# Stepwise replacements in a minibinder against a putative ribosomal protein

The target was a putative ribosomal protein from Bacillales.

Target sequence: MEDMKMSYDKVTQAKDRLIIGLKQAEKAMKSGKAREIVLAADIDSHIKVRLVNLAEELNIPYEMVDSKKRLGKACGIEVGTAVVAIRQ

Starting minibinder: SYEPTEEELKIIEEQIKKLNKVFGLSDERKEIYREIMKKMAPFADDDQIEGFVNAFINGDLKQVEKLFNAYDYDEEEKKIVKKLIDLLKKDLNQ

The two are predicted to dock like this:
């Protein structure tokens, strides 16, 4: 709970450094623009595995949070969000 | 990277008008908007498409603009999304 709150707060504080969305975050990771990602645990398991494998292959730190709905809210939008990348 | 032609945009508009004559604001309209966006904006994931569609159906143009600015699409992608926004706004005004 405490660690998860810190992950959501990290997203909220990142503001203009956020890259929101599955396809945008994957592109950011592959192009070297993502310093880290935050992904929601309540998404399709094969999407989670793909994202974690990509992050590990590229040595990009990642954190999991429990809710795509809350992650979207932390991004400042009223839309569920499976993954967000934080640049620089 | 797909940009619809003027002819394709006209065909999409005609399909939307035909459906509006048969269906009112309903789940069928949401599904058609969803399918149009999936076809024309393959770079948008399902969450993004659902967000736009719900904002359009609710007439929440402030939310549409917010989502457009939030997803940080590239210049070619922005052109496509702007055209979709314009088309769907036009449909909602009828």
């Amino acid at each position: 709970m405490e660690d998860m709150k810190m992950s959501y707060d990290k997203v909220t504080q990142a503001k203009d450094r956020l890259i929101i969305g599955l396809k945008q975050a994957e592109k950011a990771m592959k192009s070297g623009k993502a310093r880290e990602i935050v992904l929601a645990a309540d998404i399709d398991s094969h999407i989670k595995v793909r994202l974690v494998n990509l992050a590990e292959e590229l040595n990009i730190p990642y954190e999991m949070v429990d809710s795509k709905k809350r992650l979207g809210k932390a991004c400042g939008i009223e839309v569920g969000t499976a993954v967000v990348a934080i640049r620089q | 990277s797909y940009e619809p032609t003027e002819e394709e945009l006209k065909i999409i508009e005609e399909q939307i008008k035909k459906l509006n004559k048969v269906f009112g604001l309903s789940d069928e309209r949401k599904e058609i908007y969803r399918e149009i966006m999936k076809k024309m904006a393959p770079f948008a994931d399902d969450d993004q498409i659902e967000g736009f569609v719900n904002a359009f159906i609710n007439g929440d143009l402030k939310q549409v603009e917010k989502l457009f600015n939030a997803y940080d699409y590239d210049e070619e992608e922005k052109k496509i999304v702007k055209k979709l926004i314009d088309l769907l706004k036009k449909d909602l005004n009828q």

All structures and changes in binding were predicted by computation, and none was confirmed by measurement.

## Step 1: Asp45→Leu/Gln48→Thr

The binder's loop residue Asp45 hydrogen-bonded to the backbone of target Leu22, while Gln48, in helix 3, bonded to the target's Ile20 backbone and Gln24. Asp45→Leu/Gln48→Thr left the predicted hold far looser than at the start. No reliable binding arrangement emerged, perhaps because leucine's side chain cannot hydrogen-bond and threonine has less reach than glutamine.

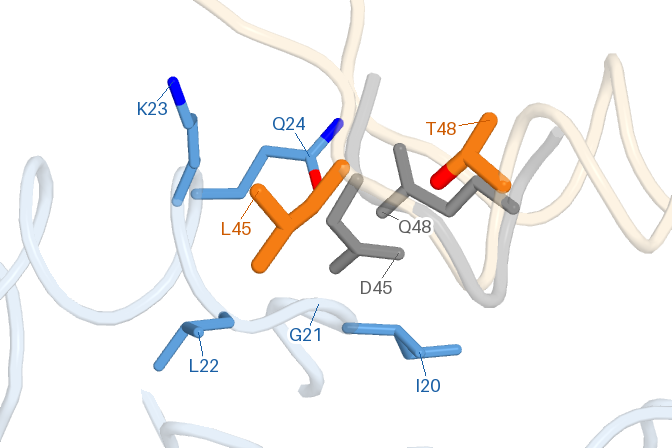
Asp45→Leu/Gln48→Thr near target Ile20, Leu22 and Gln24, with old side chains gray, new ones orange and target residues blue. Here and below, any dashes link polar atoms that lie close in one sampled model; some don't hold up in repeat predictions, and the text doesn't count them.

## Step 2: Phe43→Thr/Gln48→Arg

This step changed Gln48 along with Phe43, a loop residue whose backbone hydrogen-bonded to target Gln24. Predicted binding strength was far lower than for the starting design. The variant could not be placed with confidence, and arginine may have been too large for the glutamine's site.

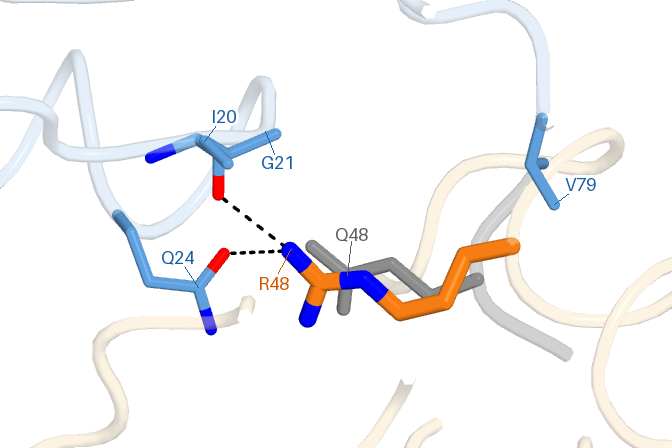
Gln48→Arg near target Ile20, Gln24 and Val79.

## Step 3: Lys66→Phe/Asp74→Glu

Lys66, in binder helix 4, hydrogen-bonded to the backbone of target Gly76, and loop residue Asp74 formed a salt bridge with target Lys27. With Lys66→Phe/Asp74→Glu in place, modelled binding was much weaker. The complex became uncertain. Glutamate preserves the charge, which made phenylalanine the likelier, though unproven, cause.

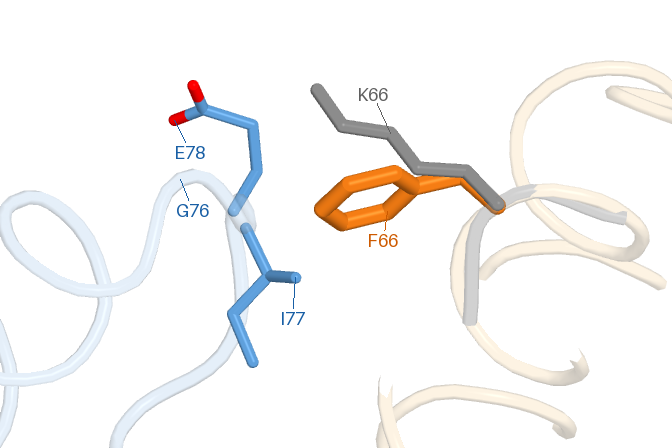
Lys66→Phe, laid onto the earlier pose, near target Gly76, Ile77 and Glu78.

## Step 4: Asp45→Met/Glu77→Thr

The binder's Asp45 lay against target Leu22, and its Glu77, in helix 5, paired with target Lys27. When Asp45→Met/Glu77→Thr was introduced, the computed verdict was severe impairment. No dependable pose remained, possibly because both carboxylates had anchored the binder.

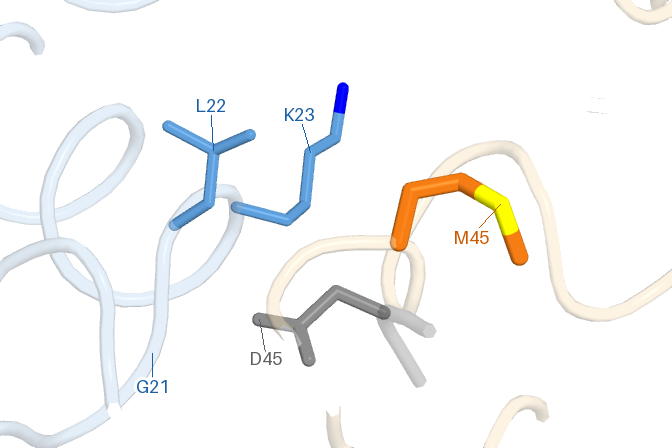
Asp45→Met near target Gly21, Leu22 and Lys23.

## Step 5: Phe43→Trp/Glu77→Leu

These replacements altered the binder's Phe43 and Glu77, partners of target Gln24 and Lys27 respectively. They left the expected hold far looser. The binder's position was unresolved. Tryptophan may have crowded the loop, and leucine cannot form a salt bridge.

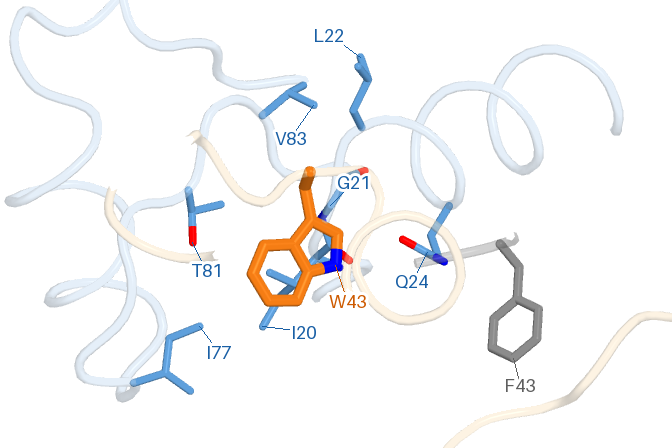
Phe43→Trp, laid onto the earlier pose, near target Ile20, Leu22 and Gln24.

## Step 6: Pro42→Met/Gln48→Lys

Here Gln48 changed together with Pro42, whose backbone hydrogen-bonded to target Lys23. Computed binding strength seemed far lower than for the starting design. There was no trustworthy pose to inspect, but lysine's side chain can only donate hydrogen bonds, whereas glutamine's also accepts them.

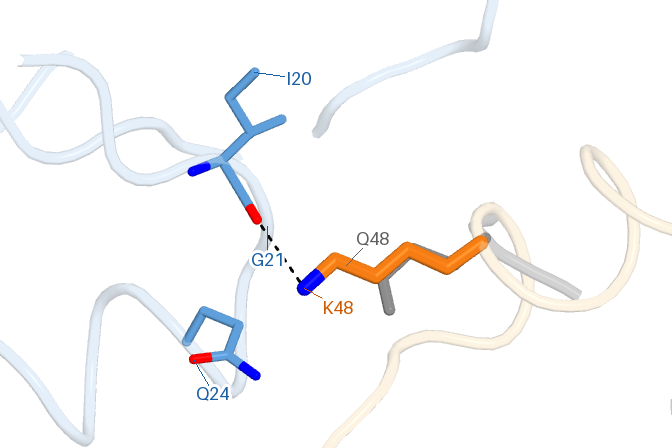
Gln48→Lys near target Ile20, Gly21 and Gln24.

## Step 7: Gln48→Ala/Leu67→Ile

Leu67, in binder helix 4, rested against target Ile77 and Val79, while Gln48 linked target Ile20 and Gln24. With Gln48→Ala/Leu67→Ile in place, predicted binding was weaker.

Ala48 made no lasting contact, Ile67 reached only target Val79, and binder Asp74 lost its salt bridge. New contacts elsewhere with target Lys23 and Ala82 apparently did not compensate.

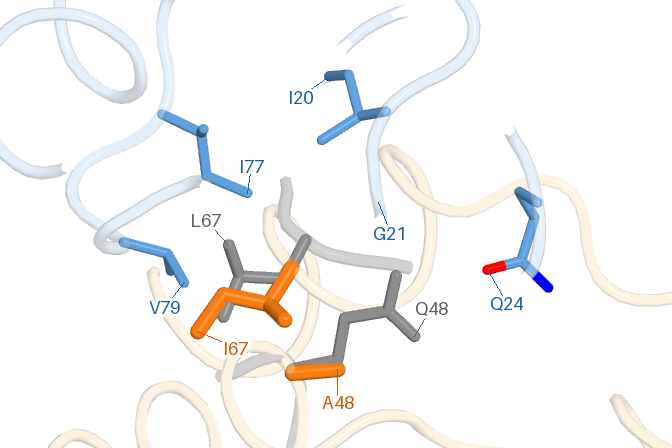
Gln48→Ala/Leu67→Ile near target Ile20, Gln24, Ile77 and Val79.

## Step 8: Phe43→Leu/Asp47→Lys

Phe43 was now replaced alongside Asp47, a helix 3 residue that paired with target Lys68 and touched target Gly80. The predicted verdict was again severe impairment. No convincing complex formed, plausibly because the new lysine repelled Lys68.

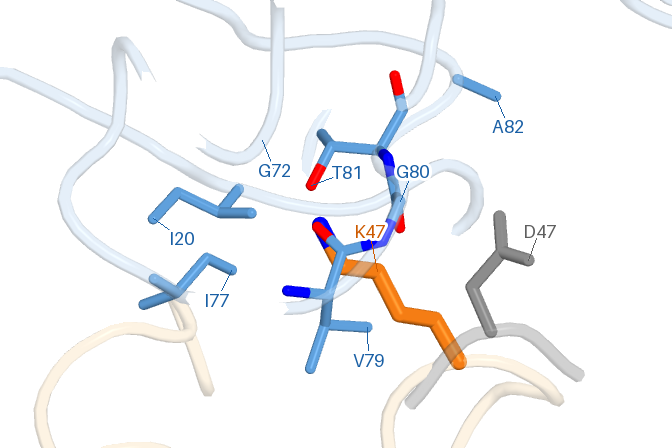
Asp47→Lys, laid onto the earlier pose, near target Val79, Gly80 and Ala82.

## Step 9: Asp60→Asn/Glu75→Lys

Neither Asp60, in a binder loop, nor Glu75, in helix 5, touched the target consistently. Asp60→Asn/Glu75→Lys left the predicted hold tighter, and this variant became the best design so far and the basis for further replacements.

The new residues made no steady contact either, so contacts did not explain the gain. Reducing the binder's negative charge may have helped.

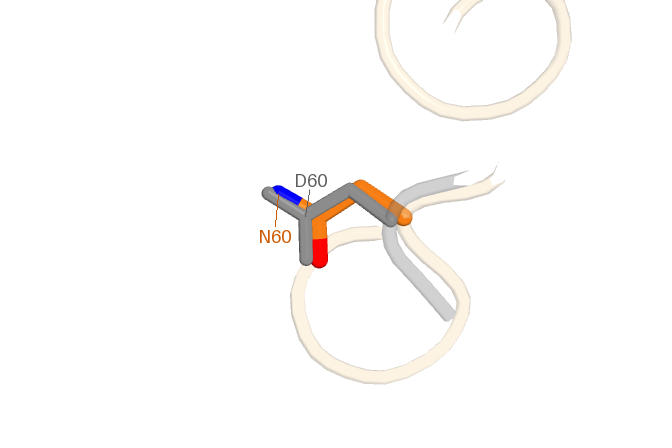
Asp60→Asn, with no target residue close enough to be drawn.

## Step 10: Phe43→Gln/Gln48→Ile

The binder's Phe43 and Gln48 both hydrogen-bonded to target Gln24. Modelled binding strength for Phe43→Gln/Gln48→Ile was far lower than for the best design so far. Its placement was unreliable, perhaps because isoleucine left polar target groups without a partner.

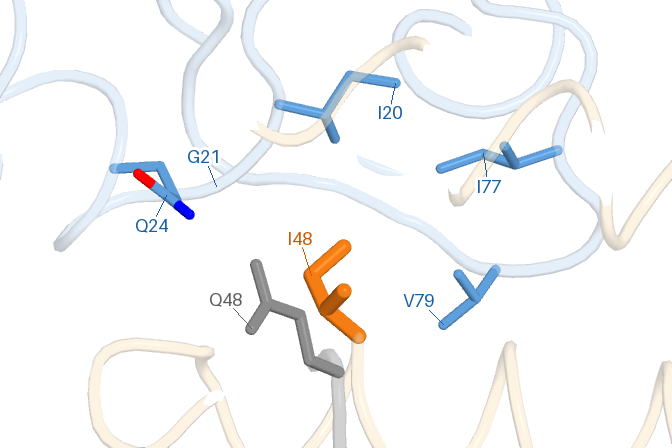
Gln48→Ile near target Ile20, Gly21 and Gln24.

## Step 11: Gln48→Leu/Tyr71→Val

This step replaced Gln48 and loop residue Tyr71, which lay against target Ile20 and Ile77. With both replacements in place, computed binding was much weaker.

Leu48 only grazed target Gly21 and Val79, and Val71 touched target Ile20 and Gln24 but not Ile77. The binder's Phe43 also lost its backbone bond. Extra packing elsewhere seemed a poor substitute for the hydrogen bonds and aromatic ring.

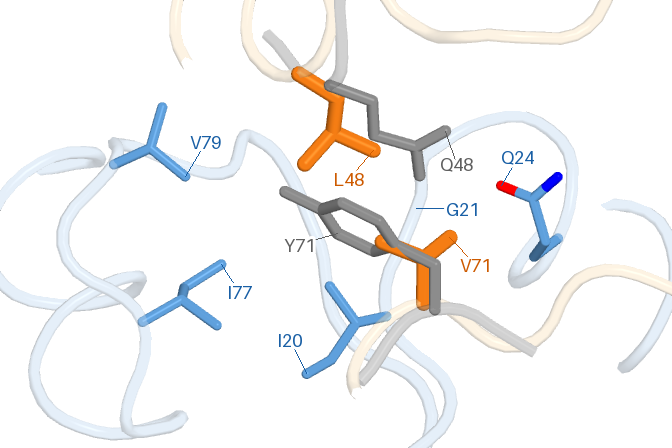
Gln48→Leu/Tyr71→Val near target Ile20, Gln24, Ile77 and Val79.

## Step 12: Gly51→Ala/Gln63→Arg

Gly51, in binder helix 3, brushed target Val79, and Gln63, in helix 4, lightly touched target Glu78 and Val79. When Gly51→Ala/Gln63→Arg was introduced, the modelled verdict was a large impairment.

Ala51 pressed against Val79, and Arg63 bonded to the backbones of target Ile77 and Glu78. However, the binder's Leu67 and Asp47 lost their packing, suggesting that the added bulk displaced more useful contacts.

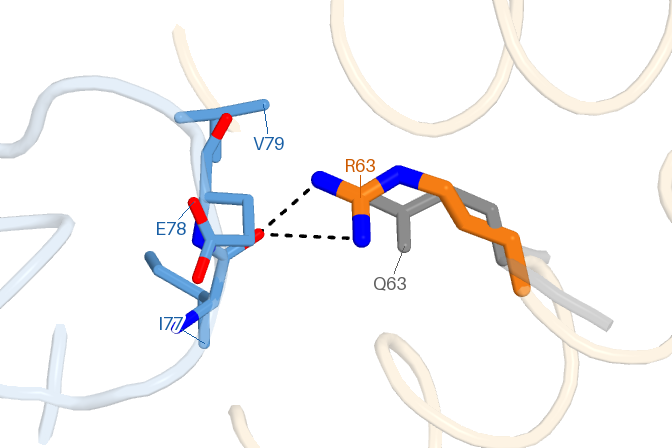
Gln63→Arg near target Ile77, Glu78 and Val79.

## Step 13: Ala44→Gly/Gln63→Arg

The same Gln63 replacement was paired with glycine at Ala44, a loop position without steady target contact. The pair left the predicted hold far looser.

Arg63 again bonded to the target's Glu78 backbone, but Phe43 lost its bond to target Gln24, and Gln48 its bond to target Ile20. Glycine may have loosened the loop, or arginine may have shifted the binder.

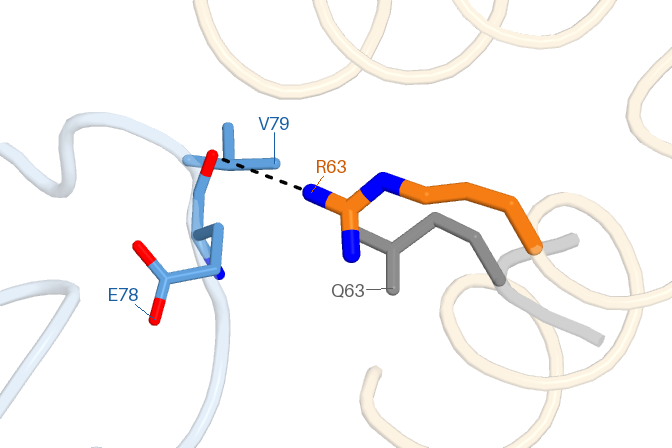
Gln63→Arg near target Glu78 and Val79.

## Step 14: Pro42→Glu/Asp47→Asn

The binder's Pro42 bonded to target Lys23, and its Asp47 paired with target Lys68. Predicted binding strength for Pro42→Glu/Asp47→Asn seemed level with the best design so far, and the pair was not kept.

Asn47 still touched target Gly80, but Glu42 only skimmed Lys23, and the salt bridges to target Lys68 and Arg87 disappeared. New bonds to Lys23 from the binder's Glu8 and Ala41 backbone may have balanced these losses.

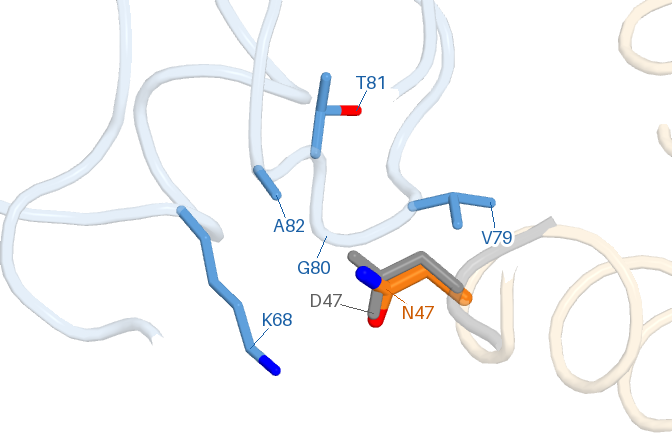
Asp47→Asn near target Lys68, Gly80 and Ala82.

## Step 15: Asp46→Pro/Gln63→Glu

Asp46, at the start of binder helix 3, had no steady target contact, and Gln63 only grazed target Glu78 and Val79. With Asp46→Pro/Gln63→Glu in place, predicted binding was stronger, and both were carried forward.

Glu63 lay against target Glu78 and bonded to its backbone. Pro46 made no steady contact but may have stiffened the start of the helix. Target Lys23 gained bonds from binder Tyr2, Glu8 and Ala41 while losing Pro42. Asp47 left target Gly80, and Gln48 lost its bond to target Ile20. Neither replacement was tested alone, so the credit could not be divided.

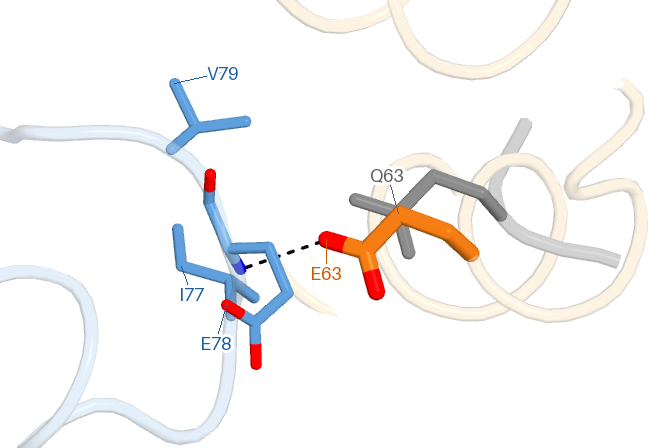
Gln63→Glu near target Ile77, Glu78 and Val79.

## Step 16: Ala70→Leu/Lys89→Met

Ala70, in binder helix 4, made slight contact with target Ile20 and Ile77, while Lys89, in helix 5, had no regular target partner. When Ala70→Leu/Lys89→Met was introduced, the computed verdict was severe impairment. No credible pose was found, possibly because leucine overfilled a tight space.

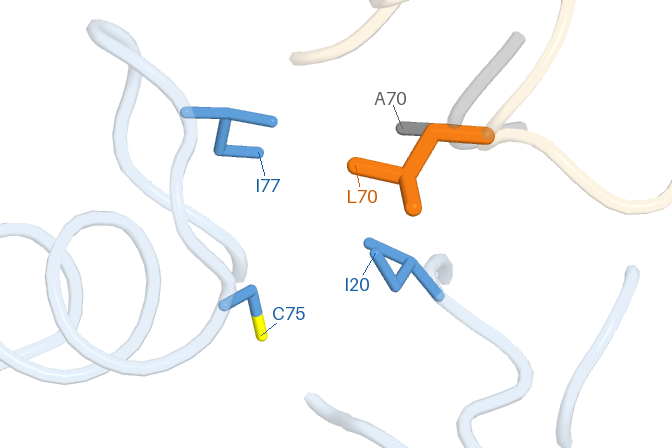
Ala70→Leu near target Ile20, Cys75 and Ile77.

## The final design and what the target wants

The best design overall carried Asp46→Pro/Asp60→Asn/Gln63→Glu/Glu75→Lys. It was predicted to bind far better than the start, with a confidently modelled interface.

Final sequence: SYEPTEEELKIIEEQIKKLNKVFGLSDERKEIYREIMKKMAPFADPDQIEGFVNAFINGNLKEVEKLFNAYDYDKEEKKIVKKLIDLLKKDLNQ

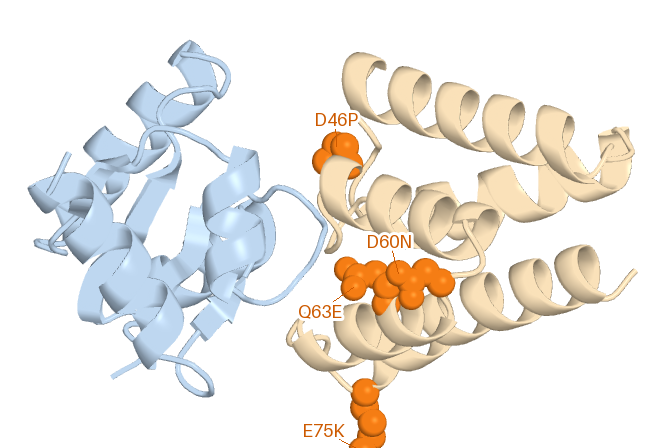
The final complex, with the target pale blue, the binder pale orange and side chains that differ from the start as orange spheres.

The predictions favored polar binder side chains facing the target's Gly21 to Gln24: Asp45 for the backbone of Leu22 and Lys23, and Gln48 for Gln24. The binder's Tyr2, Glu8 and Ala41 backbone also engaged Lys23, and its Phe43 backbone engaged Gln24.

They also favored hydrophobic Leu67 and aromatic Tyr71 over the target's Ile20, Ile77 and Val79, with Lys66 alongside and Glu63 reaching the target's Glu78 backbone. Acidic Asp47 and Asp72 paired with target Lys68 and Arg87, although these bridges appeared replaceable by other contacts. Both improving pairs included positions without steady target contact.

The predictions argued against replacing binder Phe43, Asp45 or Gln48, putting a positive charge at 47 or 63, or adding bulk at 51 or 70. Because every replacement came with a partner, each of these cautions remained an inference.